Designing a nanobody against a mercury-binding protein

A surface that mixes small nonpolar side chains with cysteines, threonines and charged groups poses an awkward problem: a binder must cover the greasy parts without leaving buried polar groups unpaired. That was the task on the helices and loops of the mercuric transport protein periplasmic component from Pseudomonadota. All structures and binding outcomes here were computed, and none was measured in an experiment.

Target sequence: MKIKWAAMVLLFFGSVTSYAAEADQTVVFDVQKMTCATCPIAVRTAIRRVDGVKSVRVSFEDKSAVVTFDPSTTSTAVIAKASTDVGFPATARVSE

Starting nanobody: EVQLVESGGGLVQAGGSLRLSCVASGITIDDMFLAWYRQPPGNERDWVATIVGGLPLYADSVKGRFTVSRDNAKNTLYLQMNSLEPEDTATYYCWDILRDIWGQGTLVTVSS

Co-folded model of the target and the binder:
Amino acid sequence: MKIKWAAMVLLFFGSVTSYAAEADQTVVFDVQKMTCATCPIAVRTAIRRVDGVKSVRVSFEDKSAVVTFDPSTTSTAVIAKASTDVGFPATARVSE
Amino acid sequence: EVQLVESGGGLVQAGGSLRLSCVASGITIDDMFLAWYRQPPGNERDWVATIVGGLPLYADSVKGRFTVSRDNAKNTLYLQMNSLEPEDTATYYCWDILRDIWGQGTLVTVSS
């Protein structure tokens, strides 16, 4: 893009700092009961369906889900409930 | 076309048993991630049980009383409900997690 540089300028000069009320957040969830190799598919699908979720990475080995979301649209409580409601209790890992 | 059809609901006395069936068409059950939900009269749908990759999972309220199983040859998911209580009265739905497809439901009424 001949105009990629100009697009970046537009993002920096206007009210771009308030383009979303808050920046996207990335949170790690501990996910229980993922004891089968295909269990991550159900967890990922349930979480990805939540409005405001931008990306989900589920690890069978780590029993975790890394979720990026728009905090003005959804929350860690909503995301955790989505996984819990398909049988995989999820808890947001607390940042220290 | 993917369809889920529940059956086996009915009227039963407290302490009784029923077995619900969910027959899938248009897809093979081996490719499905299936759950049972129920909607008590006048209330929201509540999760009951899920089966994923052969792993059954249950809500605390039904654990020990309900058993989920599948029969791949019949493309059918089952919910065996034992020791039924009046609080189990609801319309029971089968749900395809991956495709977000619901059956029409089967009514279970447990009389005291």

Residues are numbered sequentially along each chain, not by an antibody scheme. Each design was built on the best so far, called the reference, and compared with it. The first reference was the starting nanobody, which had no reliable placement on the target.

Design 1 combined T50R and L55R in CDR2 with L98K in CDR3, and was predicted to destabilize the complex. It added three long, positively charged side chains, but with neither version docked convincingly, contacts could not explain the result.

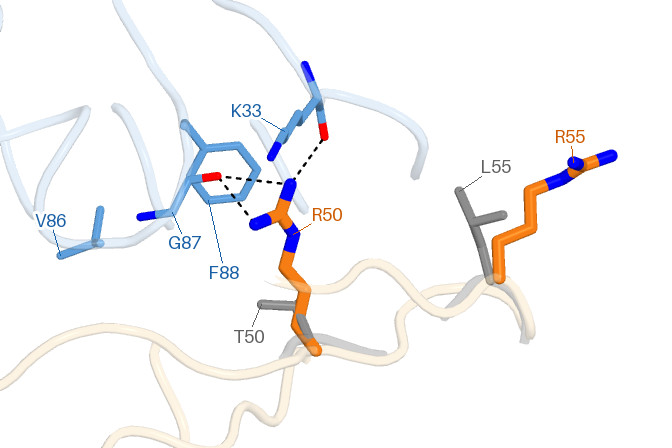
T50R and L55R near target Lys33, Val86, Gly87 and Phe88, with the old binder laid onto the new pose; old side chains are gray, new ones orange and target residues blue. Dashes in these pictures mark polar contacts in a single prediction; a bond that most other predictions lack is treated as absent in the text.

Design 2 tried F33L in CDR1, Y58D in CDR2 and D100R in CDR3, for a predicted loss. Two aromatic rings were removed and a charge was reversed. The binding mode stayed unresolved, so the cause was unclear.

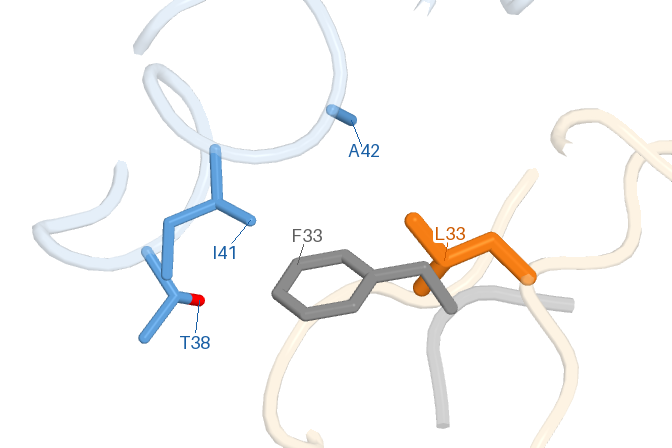
F33L beside target Thr38, Ile41 and Ala42.

Design 3 introduced T28A in CDR1, G54D in CDR2 and I97L in CDR3, which together were predicted to stabilize the complex. A defined interface appeared. The binder's Leu97 lay against target Ala42 and Ala46, and its backbone hydrogen-bonded to target Arg49, while Ala28 and Asp54 made no consistent contact. Leucine branches farther from the backbone than isoleucine and may have fitted better over the small alanines, although the other edits could have influenced loop shape. This became the reference.

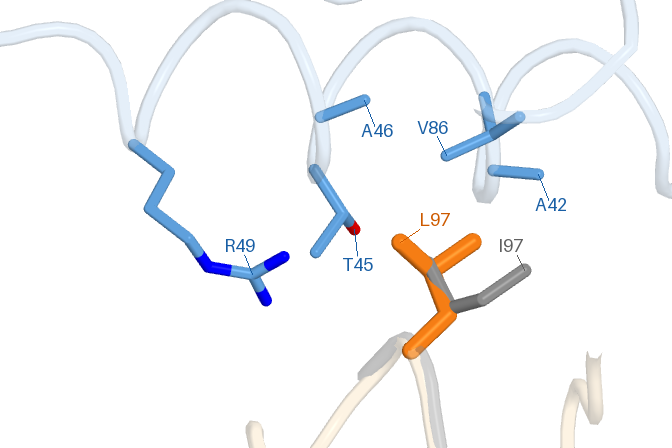
I97L among target Ala42, Thr45, Ala46, Arg49 and Val86.

In design 4, L55N, L57N and D100S gave a predicted loss. The binder's Asn55 kept the leucine's contact with target Cys36 and added a hydrogen bond to Thr35. However, binder Leu57 had rested on target Lys33, Gly87 and Phe88, and Asn57 kept only Lys33. At binder position 100, serine only grazed the target Arg49 that aspartate had lain against. The lost packing may have outweighed the new bond.

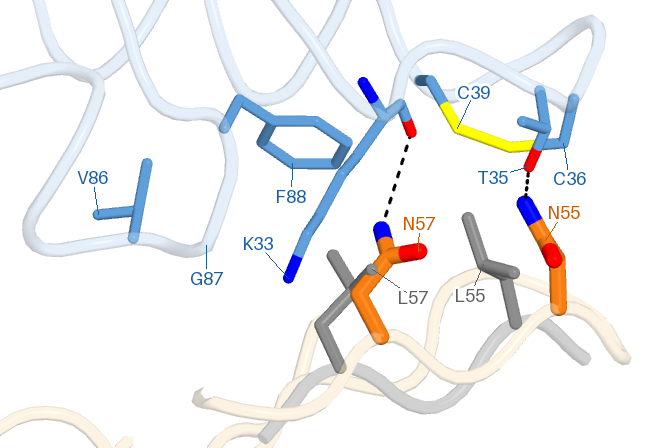
L57N and L55N with target Lys33, Thr35, Cys36, Cys39 and Phe88.

Design 5 paired L55R with L98S, and the predicted loss was large. The binder's Leu55 had covered target Cys36, and its Leu98 had covered target Thr45. Replacing them with a long cation and a small hydroxyl side chain plausibly weakened both patches, and the model could no longer place the nanobody reliably.

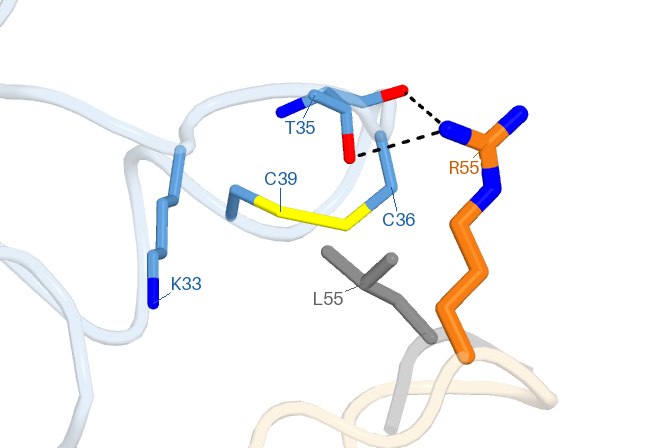
L55R near target Lys33, Thr35, Cys36 and Cys39.

Design 6, with F33P and L57N, was predicted to destabilize the complex, and its orientation was uncertain. The binder's Phe33 had sat on target Ile41 and Ala42. Proline has less reach and constrains the backbone, while the second edit removed the leucine lying on target Gly87 and Phe88. Either could have mattered.

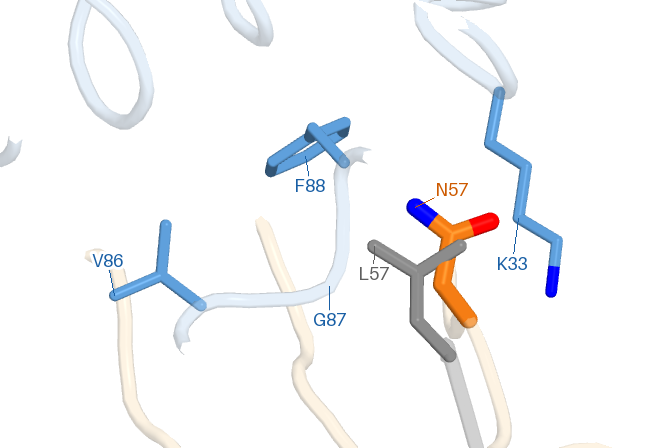
L57N near target Lys33, Val86, Gly87 and Phe88.

Design 7 carried F33Y, G53K and Y58S, a large predicted loss that left no dependable pose. In the reference, binder Gly53 had no lasting contact and Tyr58 only brushed target Lys33. A tyrosine hydroxyl may have been unwelcome near the nonpolar target Ile41 and Ala42, or losing the glycine may have strained CDR2.

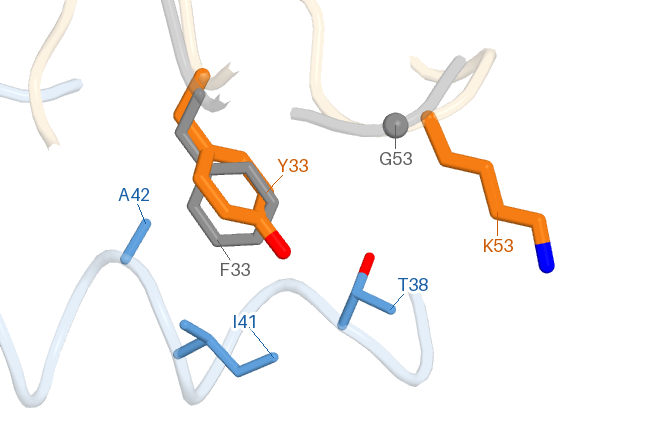
F33Y and G53K, with target Thr38, Ile41 and Ala42.

For design 8, L55H and L97D were predicted to destabilize the complex severely, and the docking became ambiguous. Aspartate put a charge where binder Leu97 had covered target Ala42 and Ala46, probably at a cost in desolvation. Histidine simultaneously replaced the leucine on target Cys36, so the effects could not be separated.

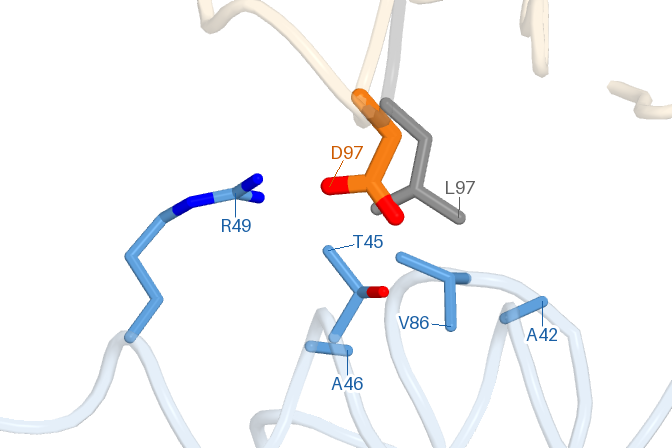
L97D near target Ala42, Thr45, Ala46, Arg49 and Val86, with the variant laid onto the earlier design's pose.

Design 9 brought together F33I, L55N and D100S for a predicted gain. The binder's Ile33 took over the ring's packing on target Ile41 and Ala42, and binder Val52 gained contact with target Thr38. Asn55 again hydrogen-bonded to target Thr35 while touching Cys36, and Ser100 hardly reached target Arg49. Unlike design 4, this one kept Leu57 and had a smaller side chain at position 33, which may have let CDR2 settle closer. It became the reference.

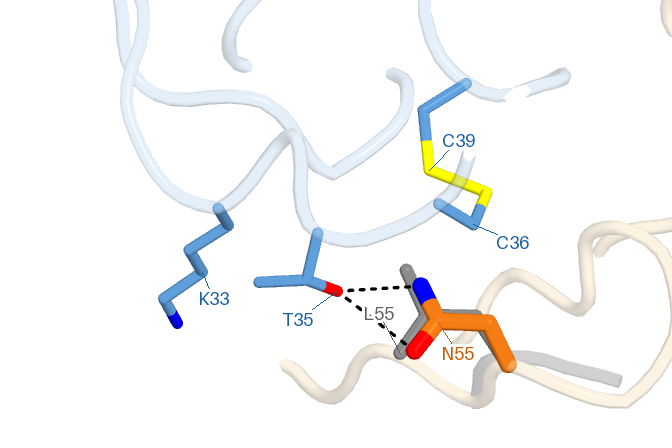
L55N with target Lys33, Thr35, Cys36 and Cys39.

Design 10 made the edits I33N, T50V and S100V, and a large predicted loss followed, with no clear binding mode. The hydroxyl of binder Thr50 had bonded to the backbone of target Val86, which valine, though similar in shape, cannot do. Asn33 also brought an amide to the nonpolar target Ile41 and Ala42. Both looked likelier causes than the change at the peripheral Ser100.

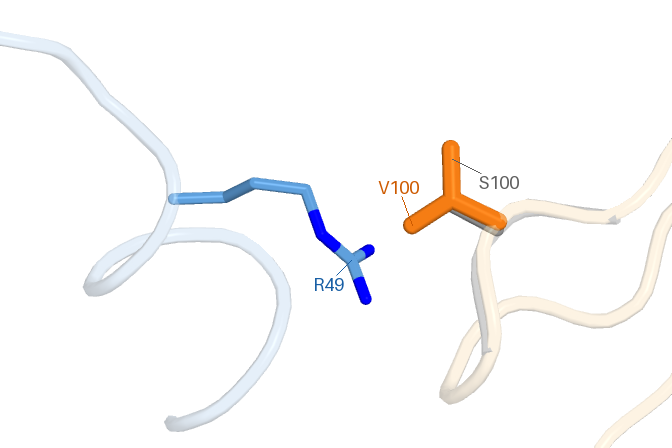
S100V near target Arg49, with the variant laid onto the earlier design's pose.

In design 11, D31S in CDR1 and L57N were predicted to stabilize the complex. Binder position 31 made no regular contact before or after. Asn57 gave up the leucine's packing on target Gly87 and Phe88, but stayed against Lys33 and hydrogen-bonded to the backbones of Lys33 and Gly87. The backbone of binder Tyr58 also gained a bond to target Lys33. L57N had appeared in two predicted losses, so its value probably depended on the surrounding binder presenting the amide to those backbone groups; D31S may also have contributed. Both edits were carried into the new reference.

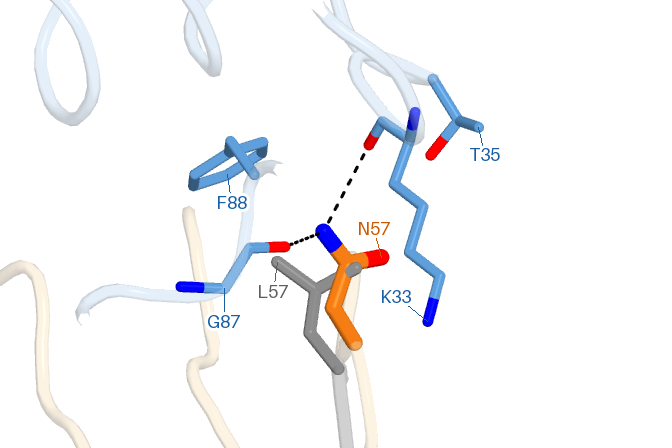
L57N with target Lys33, Thr35, Gly87 and Phe88.

Y58F and L98N, in design 12, produced a large predicted loss. The binder's Asn98 still touched target Thr45 but lacked the backbone bond that Leu98 had made to Arg49, although binder Ser100 picked up a bond to that arginine. In CDR2, Phe58 lost contact with target Lys33, Asn57 lost its bond to the Lys33 backbone, and Val52 came away from target Cys36 and Cys39. Such widespread changes from two edits suggested that the whole binder had shifted.

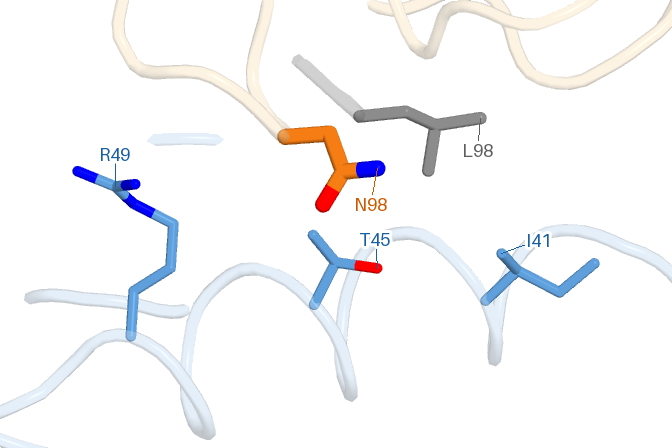
L98N near target Ile41, Thr45 and Arg49.

Design 13 contained I33V, N55K and R99W, and was predicted to destabilize the complex greatly, leaving its geometry in doubt. Valine offered target Ile41 and Ala42 one carbon fewer, and lysine was probably too long to reproduce binder Asn55's bond to target Thr35. Tryptophan added bulk where binder Arg99 had only skimmed target Arg49.

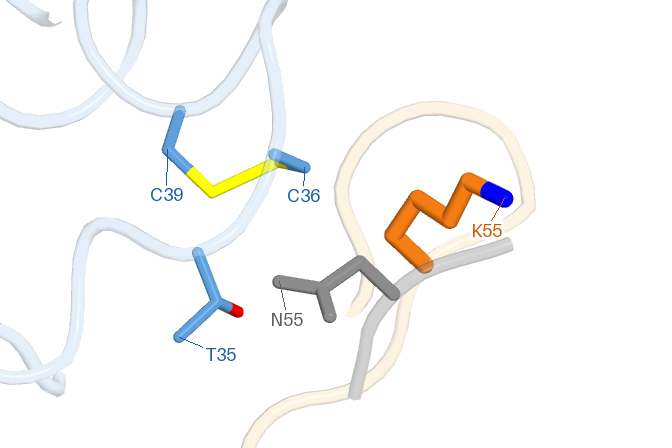
N55K near target Thr35, Cys36 and Cys39.

With N55Q, W95S and L98T, design 14 showed a large predicted loss and no trustworthy placement. Glutamine kept the amide but lengthened the side chain that had reached target Thr35. The two CDR3 edits probably stripped away nonpolar packing, since binder Trp95 had rested on target Val86 and Leu98 on target Thr45.

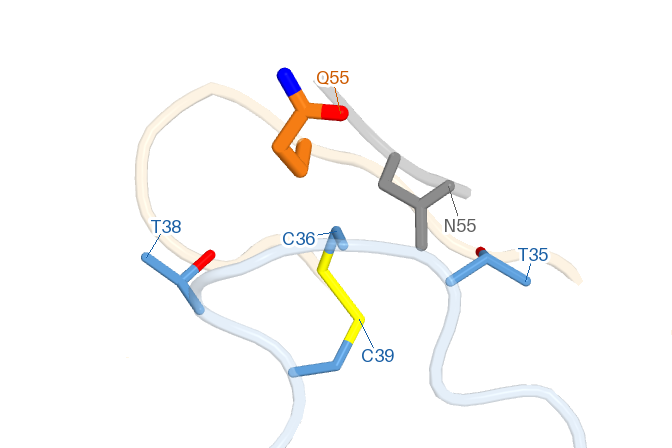
N55Q near target Thr35, Cys36, Thr38 and Cys39.

Design 15 changed CDR3 through L97N, L98F and S100Q, at a large predicted loss, and did not settle on the target. In the reference, binder Leu97 spanned target Ala42, Thr45 and Val86, and the backbones of both Leu97 and Leu98 bonded to target Arg49. A polar amide followed by a bulky ring may have spoiled that arrangement; Ser100 had contributed little contact.

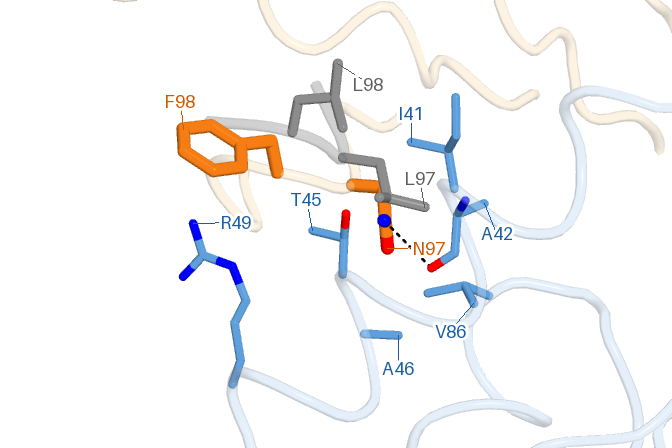
L97N and L98F with target Ile41, Ala42, Thr45, Ala46, Arg49 and Val86.

In design 16, I33F, L97F and R99W were predicted to destabilize the complex strongly, and no firm pose emerged. Phe33 had been tolerated in an earlier reference. Here, though, binder positions 33 and 97, which both touched target Ala42, received rings together and may have crowded one another, with Trp99 adding further bulk.

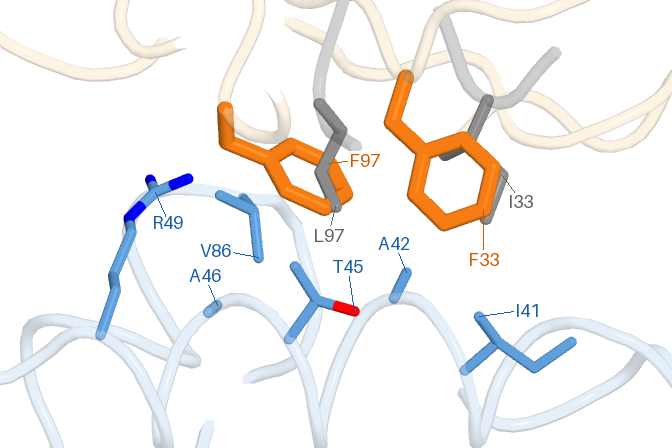
L97F and I33F with target Ile41, Ala42, Thr45, Ala46, Arg49 and Val86.

Design 11 was the best overall, carrying T28A, D31S, F33I, G54D, L55N, L57N, I97L and D100S. It represented a large predicted gain over the start, with a moderately confident interface.

Final nanobody: EVQLVESGGGLVQAGGSLRLSCVASGIAIDSMILAWYRQPPGNERDWVATIVGDNPNYADSVKGRFTVSRDNAKNTLYLQMNSLEPEDTATYYCWDLLRSIWGQGTLVTVSS

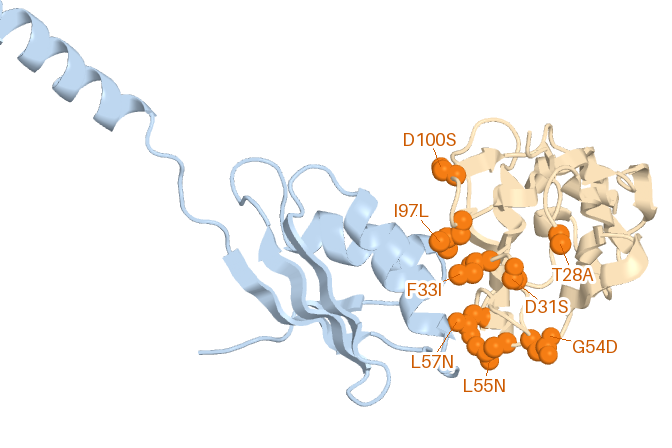
The final complex, with the target pale blue, the binder pale orange and side chains that differ from the start shown as orange spheres.

The predictions favored medium-sized aliphatic side chains against the target's helix: binder Ile33 on Ile41 and Ala42, Leu97 on Ala42, Thr45 and Val86, and Leu98 on Thr45, with both leucine backbones bonded to Arg49. Binder Val52 covered target Cys36, Thr38 and Cys39, while Trp95 and framework Trp47 packed around target Val86.

Along the target's loops and exposed backbone, they favored neutral hydrogen-bonding groups: binder Asn55 to Thr35, Asn57 to the Lys33 and Gly87 backbones, Thr50 to the Val86 backbone and framework Tyr37 to the Asp85 backbone, with the Tyr58 backbone bonding to Lys33. They disfavored designs with long or basic residues at binder position 55, polar or aromatic replacements for the two CDR3 leucines, or a polar residue at 33. Because no edit was tested alone, these preferences are inferences from combinations.